Shaping a minibinder against SoxS

A phenylalanine on a surface loop is the landmark of this site on SoxS, a protein from Alphaproteobacteria. The starting design, a 74-residue minibinder, gathered side chains from its second and third helices around that ring.

Target sequence: MLMVEQDGCAYCRMWNADLGPIYPKTPEGKLAPLEHVQLRSDWDSGLEIGPRPVFTPTFILLEGTREVGRIEGYPGEDFFWGLLGMALRSAGADLPQPQ

Starting binder sequence: SREREVLERFPAHYRVFAAMADYYAEKNGGRASERALRKVFERFKRIARENADDQGISEEDYEIIFEIYLARQQ

Here is the predicted structure of the unmutated complex.
Amino acid sequence: MLMVEQDGCAYCRMWNADLGPIYPKTPEGKLAPLEHVQLRSDWDSGLEIGPRPVFTPTFILLEGTREVGRIEGYPGEDFFWGLLGMALRSAGADLPQPQ
Amino acid sequence: SREREVLERFPAHYRVFAAMADYYAEKNGGRASERALRKVFERFKRIARENADDQGISEEDYEIIFEIYLARQQ
Repeated sequence: MLMVEQDGCAYCRMWNADLGPIYPKTPEGKLAPLEHVQLRSDWDSGLEIGPRPVFTPTFILLEGTREVGRIEGYPGEDFFWGLLGMALRSAGADLPQPQ
Repeated sequence: SREREVLERFPAHYRVFAAMADYYAEKNGGRASERALRKVFERFKRIARENADDQGISEEDYEIIFEIYLARQQ
């Protein structure tokens, strides 16, 4: 999964503080390992993705080089996990059902 | 129409709110009251104002986004 971020992004800093240390240890993080990319880089070169991000952070779930889901913005921990779970299930991932 | 214009100019704003609202409704048995959706919408607006570039979106445009979402839930 790509985390598209930029300098001066308060909600990017918030996600990194809230979830950055724990994300790789979660089932979701193991299924979708995170890569941090800069909005103003060539991060999308060779990828099949939807619209260019307007919100930062934007999380793009990839299967190979193809976007299969996204979370635009950081809506807080509860919504983030919920939206990620929905995106992963929609992509065919085998996860415990969120409550 | 004004609704069509808003969706053409601010598709990302609608997508972000709709994703948050859809998740909230799913978490709550597939339905959410307008009052509850308004609370989700207020969180969305805070995120958008602090995190998206100023796209020239007005408070009226935000309200139209909310109304479009509600109309589609019928």

The phenylalanine, target F55, lay against binder A12, H13, V16, I47, A48 and A52. Nearby, binder E50 and N51 met target Y11, while binder M20, Y23, V40 and R43 covered F79 on a target helix. Every complex described here was predicted, and effects on binding were computed from those models rather than measured. Each mutant was made from the running best and compared with it.

The first mutant, V16T, I47L and D53N, was predicted to be tolerated, with no clear gain. Threonine, similar in shape to valine, kept the packing against target F55 and E72. The leucine in helix 3 exchanged target F55 for G73, and loop position 53 gave up only a glancing touch on target V54. The starting design remained the running best.

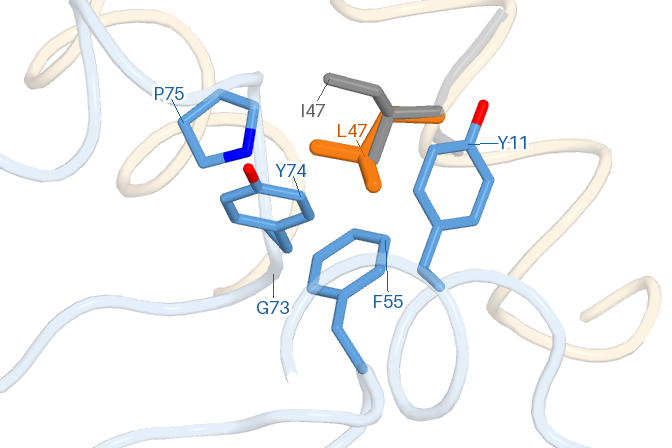
I47L beside target Y11, F55 and P75, with the old side chain gray, the new one orange and target residues blue. Here and below, any dashes link polar atoms that lie close in one sampled model; some don't hold up in repeat predictions, and the text doesn't count them.

For E26F, N51E and A52Y, the predicted effect was negative. The tyrosine added packing on target V54, but the phenylalanine found no steady partner, and position 51 moved its hydrogen bond from the backbone of target T56 to that of Y11. Binder I47 also left target F55. These shifts may have outweighed the added contact, and the mutations were dropped.

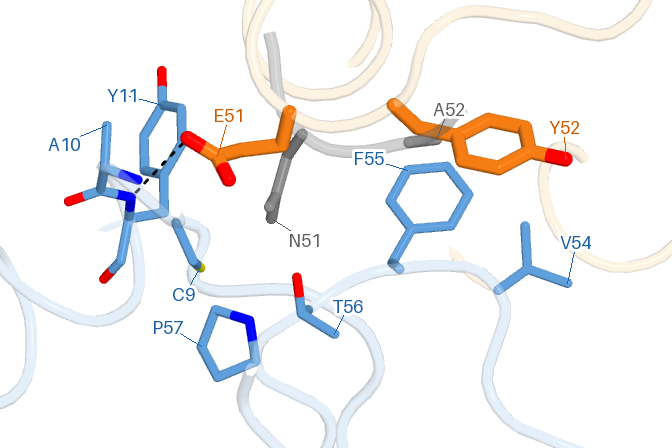
N51E and A52Y near target Y11, V54, F55 and T56.

A19I, R43W and A48V together were predicted to be severely damaging. Binder R43 had paired with target D78 and hydrogen-bonded to the P75 backbone, while binder A48 had rested on target F55. The mutant could not be placed reliably on SoxS, so there were no new contacts to interpret. All three side chains grew, making crowding a possible cause.

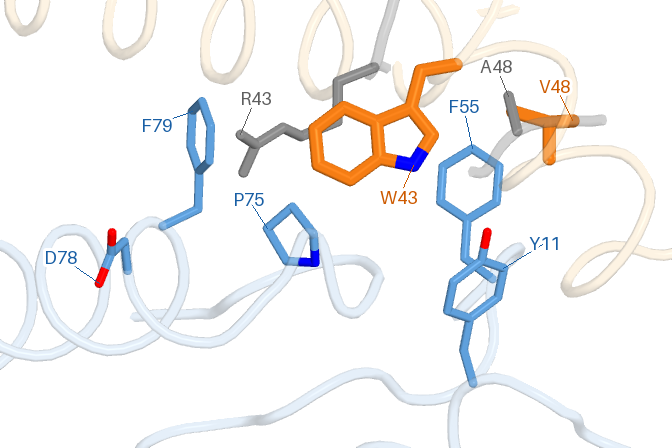
R43W and A48V with target F55, P75, D78 and F79.

The combination of H13F, R43L and N51Q was expected to enhance affinity, and it became the running best. Binder F13 offered target F55 a less polar ring. The leucine stayed on target F79 while giving up arginine's polar bonds, and binder K27 took over the salt bridge to target D78. Glutamine, longer than asparagine, reached target Y74 and hydrogen-bonded to its backbone. The main chain at binder positions 51 and 53 also paired with that of target T56 and V54. Any of these changes could have contributed.

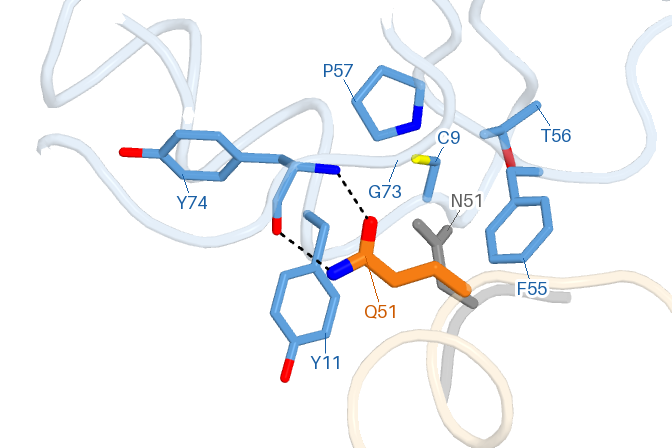
N51Q among target Y11, T56 and Y74.

F13I, A19I and D53G had a strongly negative predicted effect. Binder I13 still met target F55, and position 19 still only grazed target L83, but glycine lost the main-chain bond to target V54. A looser loop or the missing aromatic ring could have been responsible. So could A19I, which had now appeared in two heavily penalized mutants.

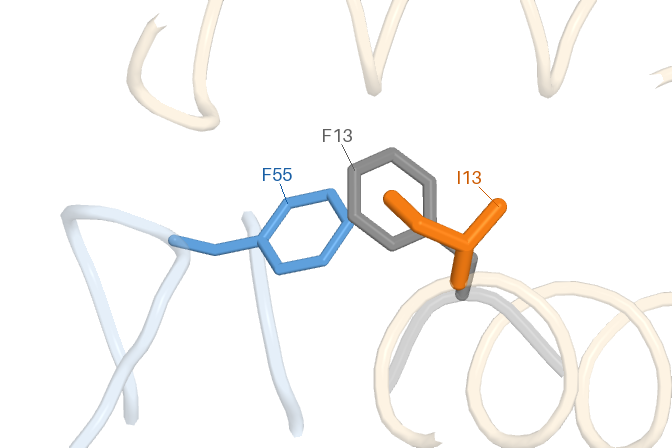
F13I next to target F55.

E5R with I47V was predicted to be advantageous, and both mutations joined the running best. Position 5, in helix 1, had no steady target contact before or after. Valine kept isoleucine's packing on target F55 and P75 with one carbon fewer. The contacts did not explain the gain, though an easier fit or the altered charge might.

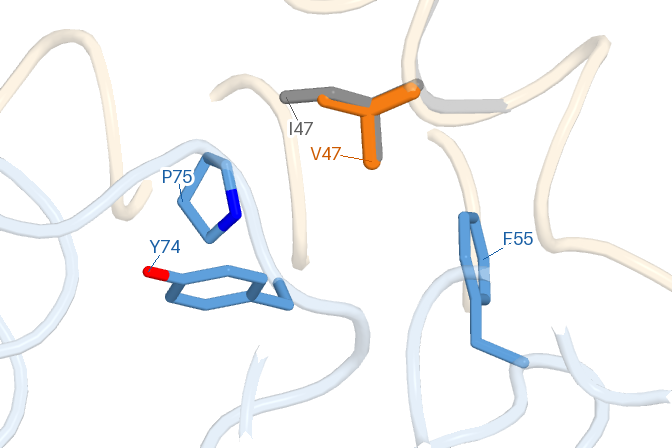
I47V against target F55, Y74 and P75.

The predicted effect of D22T, Y23W and L43V was neutral, so the running best stood. Tryptophan covered the same stretch of target helix as tyrosine, but target D78 lost its hydrogen bond from position 23 and its salt bridge with binder K27. The shorter valine only brushed target P75 and F79, and position 22 stayed peripheral. This patch seemed to allow some latitude.

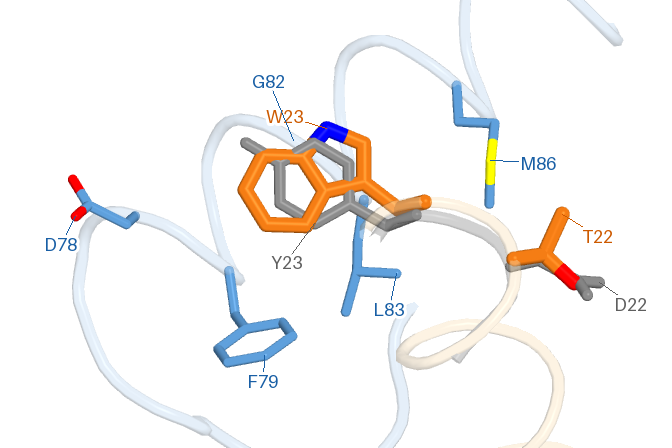
Y23W and D22T along target D78, F79, G82 and M86.

When Y23W came with V47L and Q51N, the mutant was expected to reduce affinity sharply. The leucine left target F55 for Y11, the asparagine no longer reached target Y74, and binder D53 lost its main-chain bond to target V54. Since the tryptophan had been tolerated in other company, the helix 3 mutations were the likelier cause.

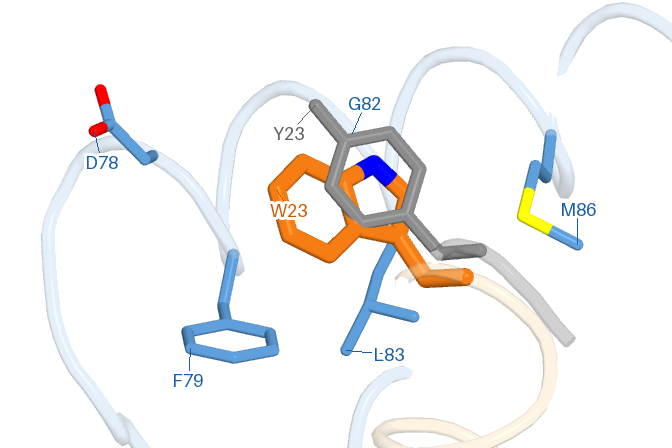
Y23W facing target D78, F79, L83 and M86.

V16I and E26Y, both in helix 2, were predicted to be damaging. Isoleucine added bulk against target F55 and E72 without finding new partners. Binder E26 had lain against target M86 and formed a salt bridge with R89, whereas tyrosine held neither. Losing that charge pair was a plausible cost, although crowding at position 16 could not be excluded.

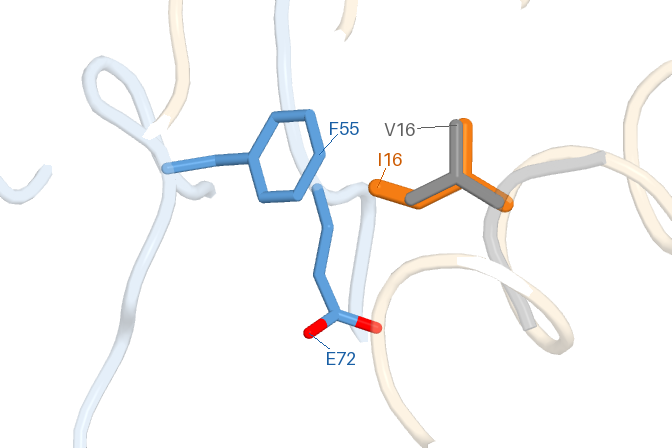
V16I beside target F55 and E72.

A negative effect was predicted for R15A, K27E and E50M. Alanine removed a positive charge from near target R70, but also the salt bridge to target E72. Reversing the charge at position 27 broke the pairing with target D78, and methionine lay against target Y11 without glutamate's hydrogen bond. These polar contacts probably mattered collectively.

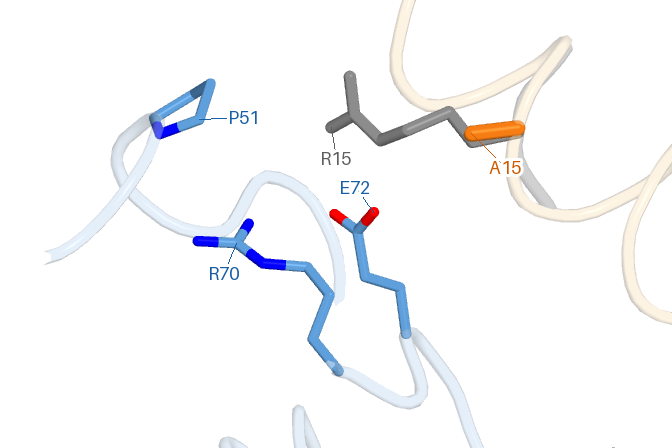
R15A near target P51, R70 and E72.

L43V and R46K were predicted to be tolerated, and were not carried forward. Valine again drew back from target F79, while lysine just grazed target Y11 where arginine had made no steady contact. Close packing from position 43 appeared dispensable.

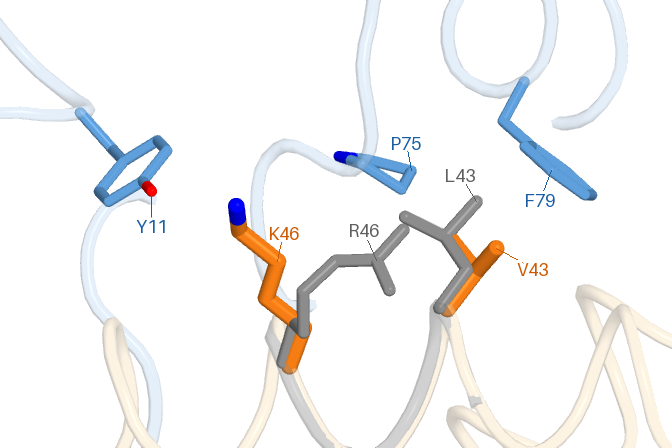
L43V and R46K with target Y11, P75 and F79.

Pairing L43V with D53V was expected to reduce affinity. Position 43 behaved much as before, which pointed to the loop mutation. Yet binder V53 kept the main-chain bond to target V54 and even packed against it, so the contacts gave no explanation. Perhaps a branched, nonpolar residue suited the binder's loop less well than aspartate.

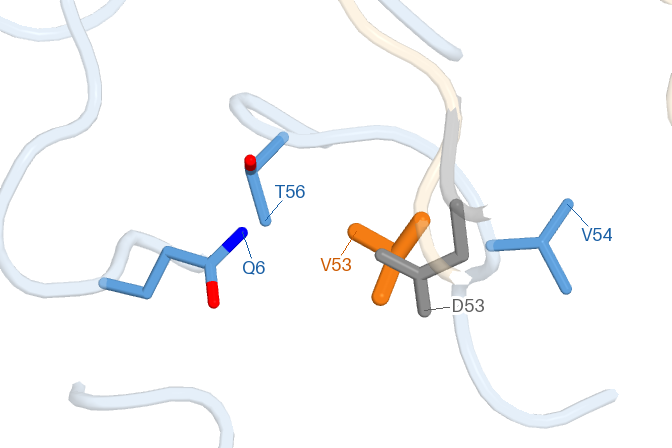
D53V beside target Q6, V54 and T56.

V16H and D53I were predicted to be highly damaging. Histidine added a hydrogen bond to the backbone of target E72, and isoleucine spread over target L39 and P53 through T56. Meanwhile binder V47 came off target F55, and binder Q55 came off target V54. The new contacts may have displaced better ones, or histidine may have been too large for valine's place.

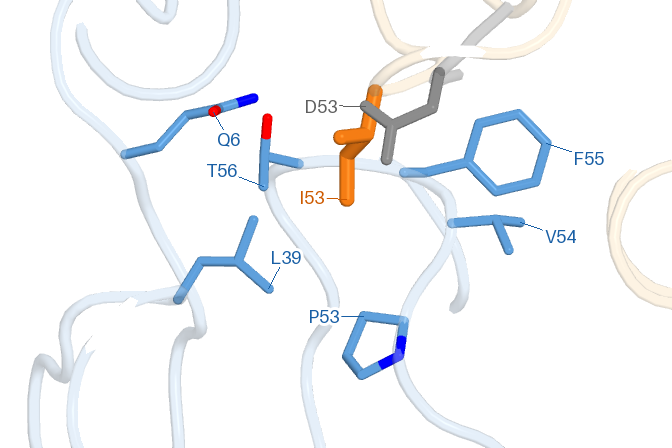
D53I among target L39, P53, V54, F55 and T56.

For E26F, V40R and D53A, the predicted effect was strongly negative. Phenylalanine lost glutamate's hold on target M86 and R89. Arginine abandoned valine's packing on target F79, and binder L43 left that ring too, while alanine preserved the main-chain bond to target V54. Partly uncovering an aromatic ring while breaking a salt bridge could account for the size of the loss.

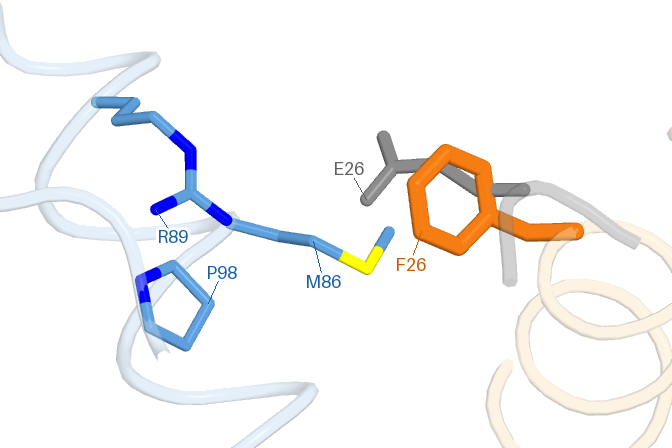
E26F near target M86, R89 and P98.

The mutant carrying V47L, Q51N and D53N was expected to reduce affinity. Leucine exchanged target P75 for Y11, and position 53 lost steady contact with the target. Binder N51 bonded to the backbone of target T56 but again fell short of Y74, supporting the idea that glutamine's reach was useful.

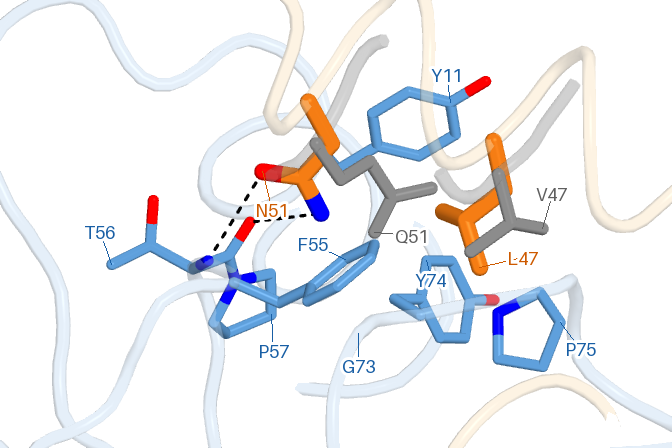
Q51N and V47L among target Y11, F55, T56, Y74 and P75.

M20W with Q51M was predicted to be very damaging. Tryptophan extended the packing on target P75 and F79 to G73, Y74 and L83. Binder M51 also packed widely, but could not donate glutamine's hydrogen bond to the target Y74 backbone. Binder Y23 and E26 lost their polar links to target D78 and R89, suggesting that the large ring had shifted helix 2.

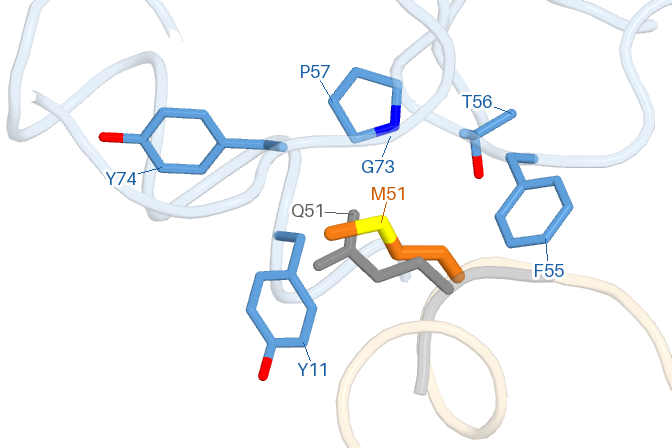
Q51M surrounded by target Y11, F55, T56, G73 and Y74.

The overall best design therefore carried E5R, H13F, R43L, I47V and N51Q. Its interface was modelled with confidence, and the predicted effect relative to the start was strongly positive.

Final binder sequence: SRERRVLERFPAFYRVFAAMADYYAEKNGGRASERALRKVFELFKRVAREQADDQGISEEDYEIIFEIYLARQQ

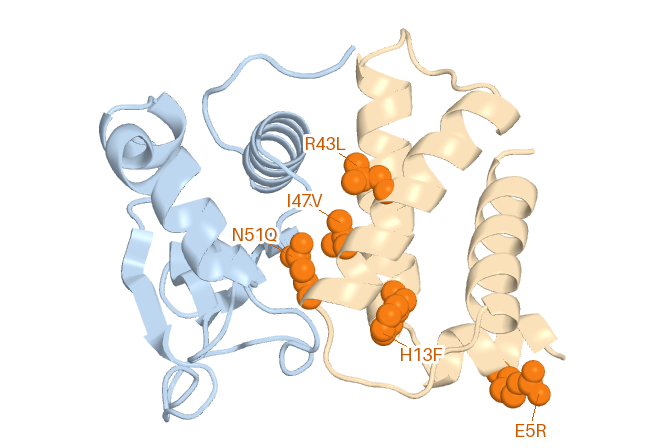
The final complex, with SoxS pale blue, the binder pale orange and side chains that differ from the start as orange spheres.

Overall, the predictions favored a snug nonpolar surround for target F55, built from an aromatic residue at binder position 13, valines at 16 and 47, and alanines at 12, 48 and 52. Target F79 was covered by binder M20, V40 and an aromatic at 23, with leucine or valine acceptable at 43. They also favored glutamine at binder position 51, bonding to the target Y74 backbone, and aspartate at 53, its main chain paired with target V54. Around the edge, binder R15, E26 and K27 complemented the charges of target E72, R89 and D78, and binder E50 hydrogen-bonded to target Y11.

Because mutations came in groups, these individual preferences remain inferences. The predictions argued against extra bulk at binder positions 16, 19, 20 and 48, aromatics at 26, a charge at 40 and branched nonpolar residues at 53. Above all, they did not favor more contact for its own sake when it cost existing packing, hydrogen bonds or salt bridges.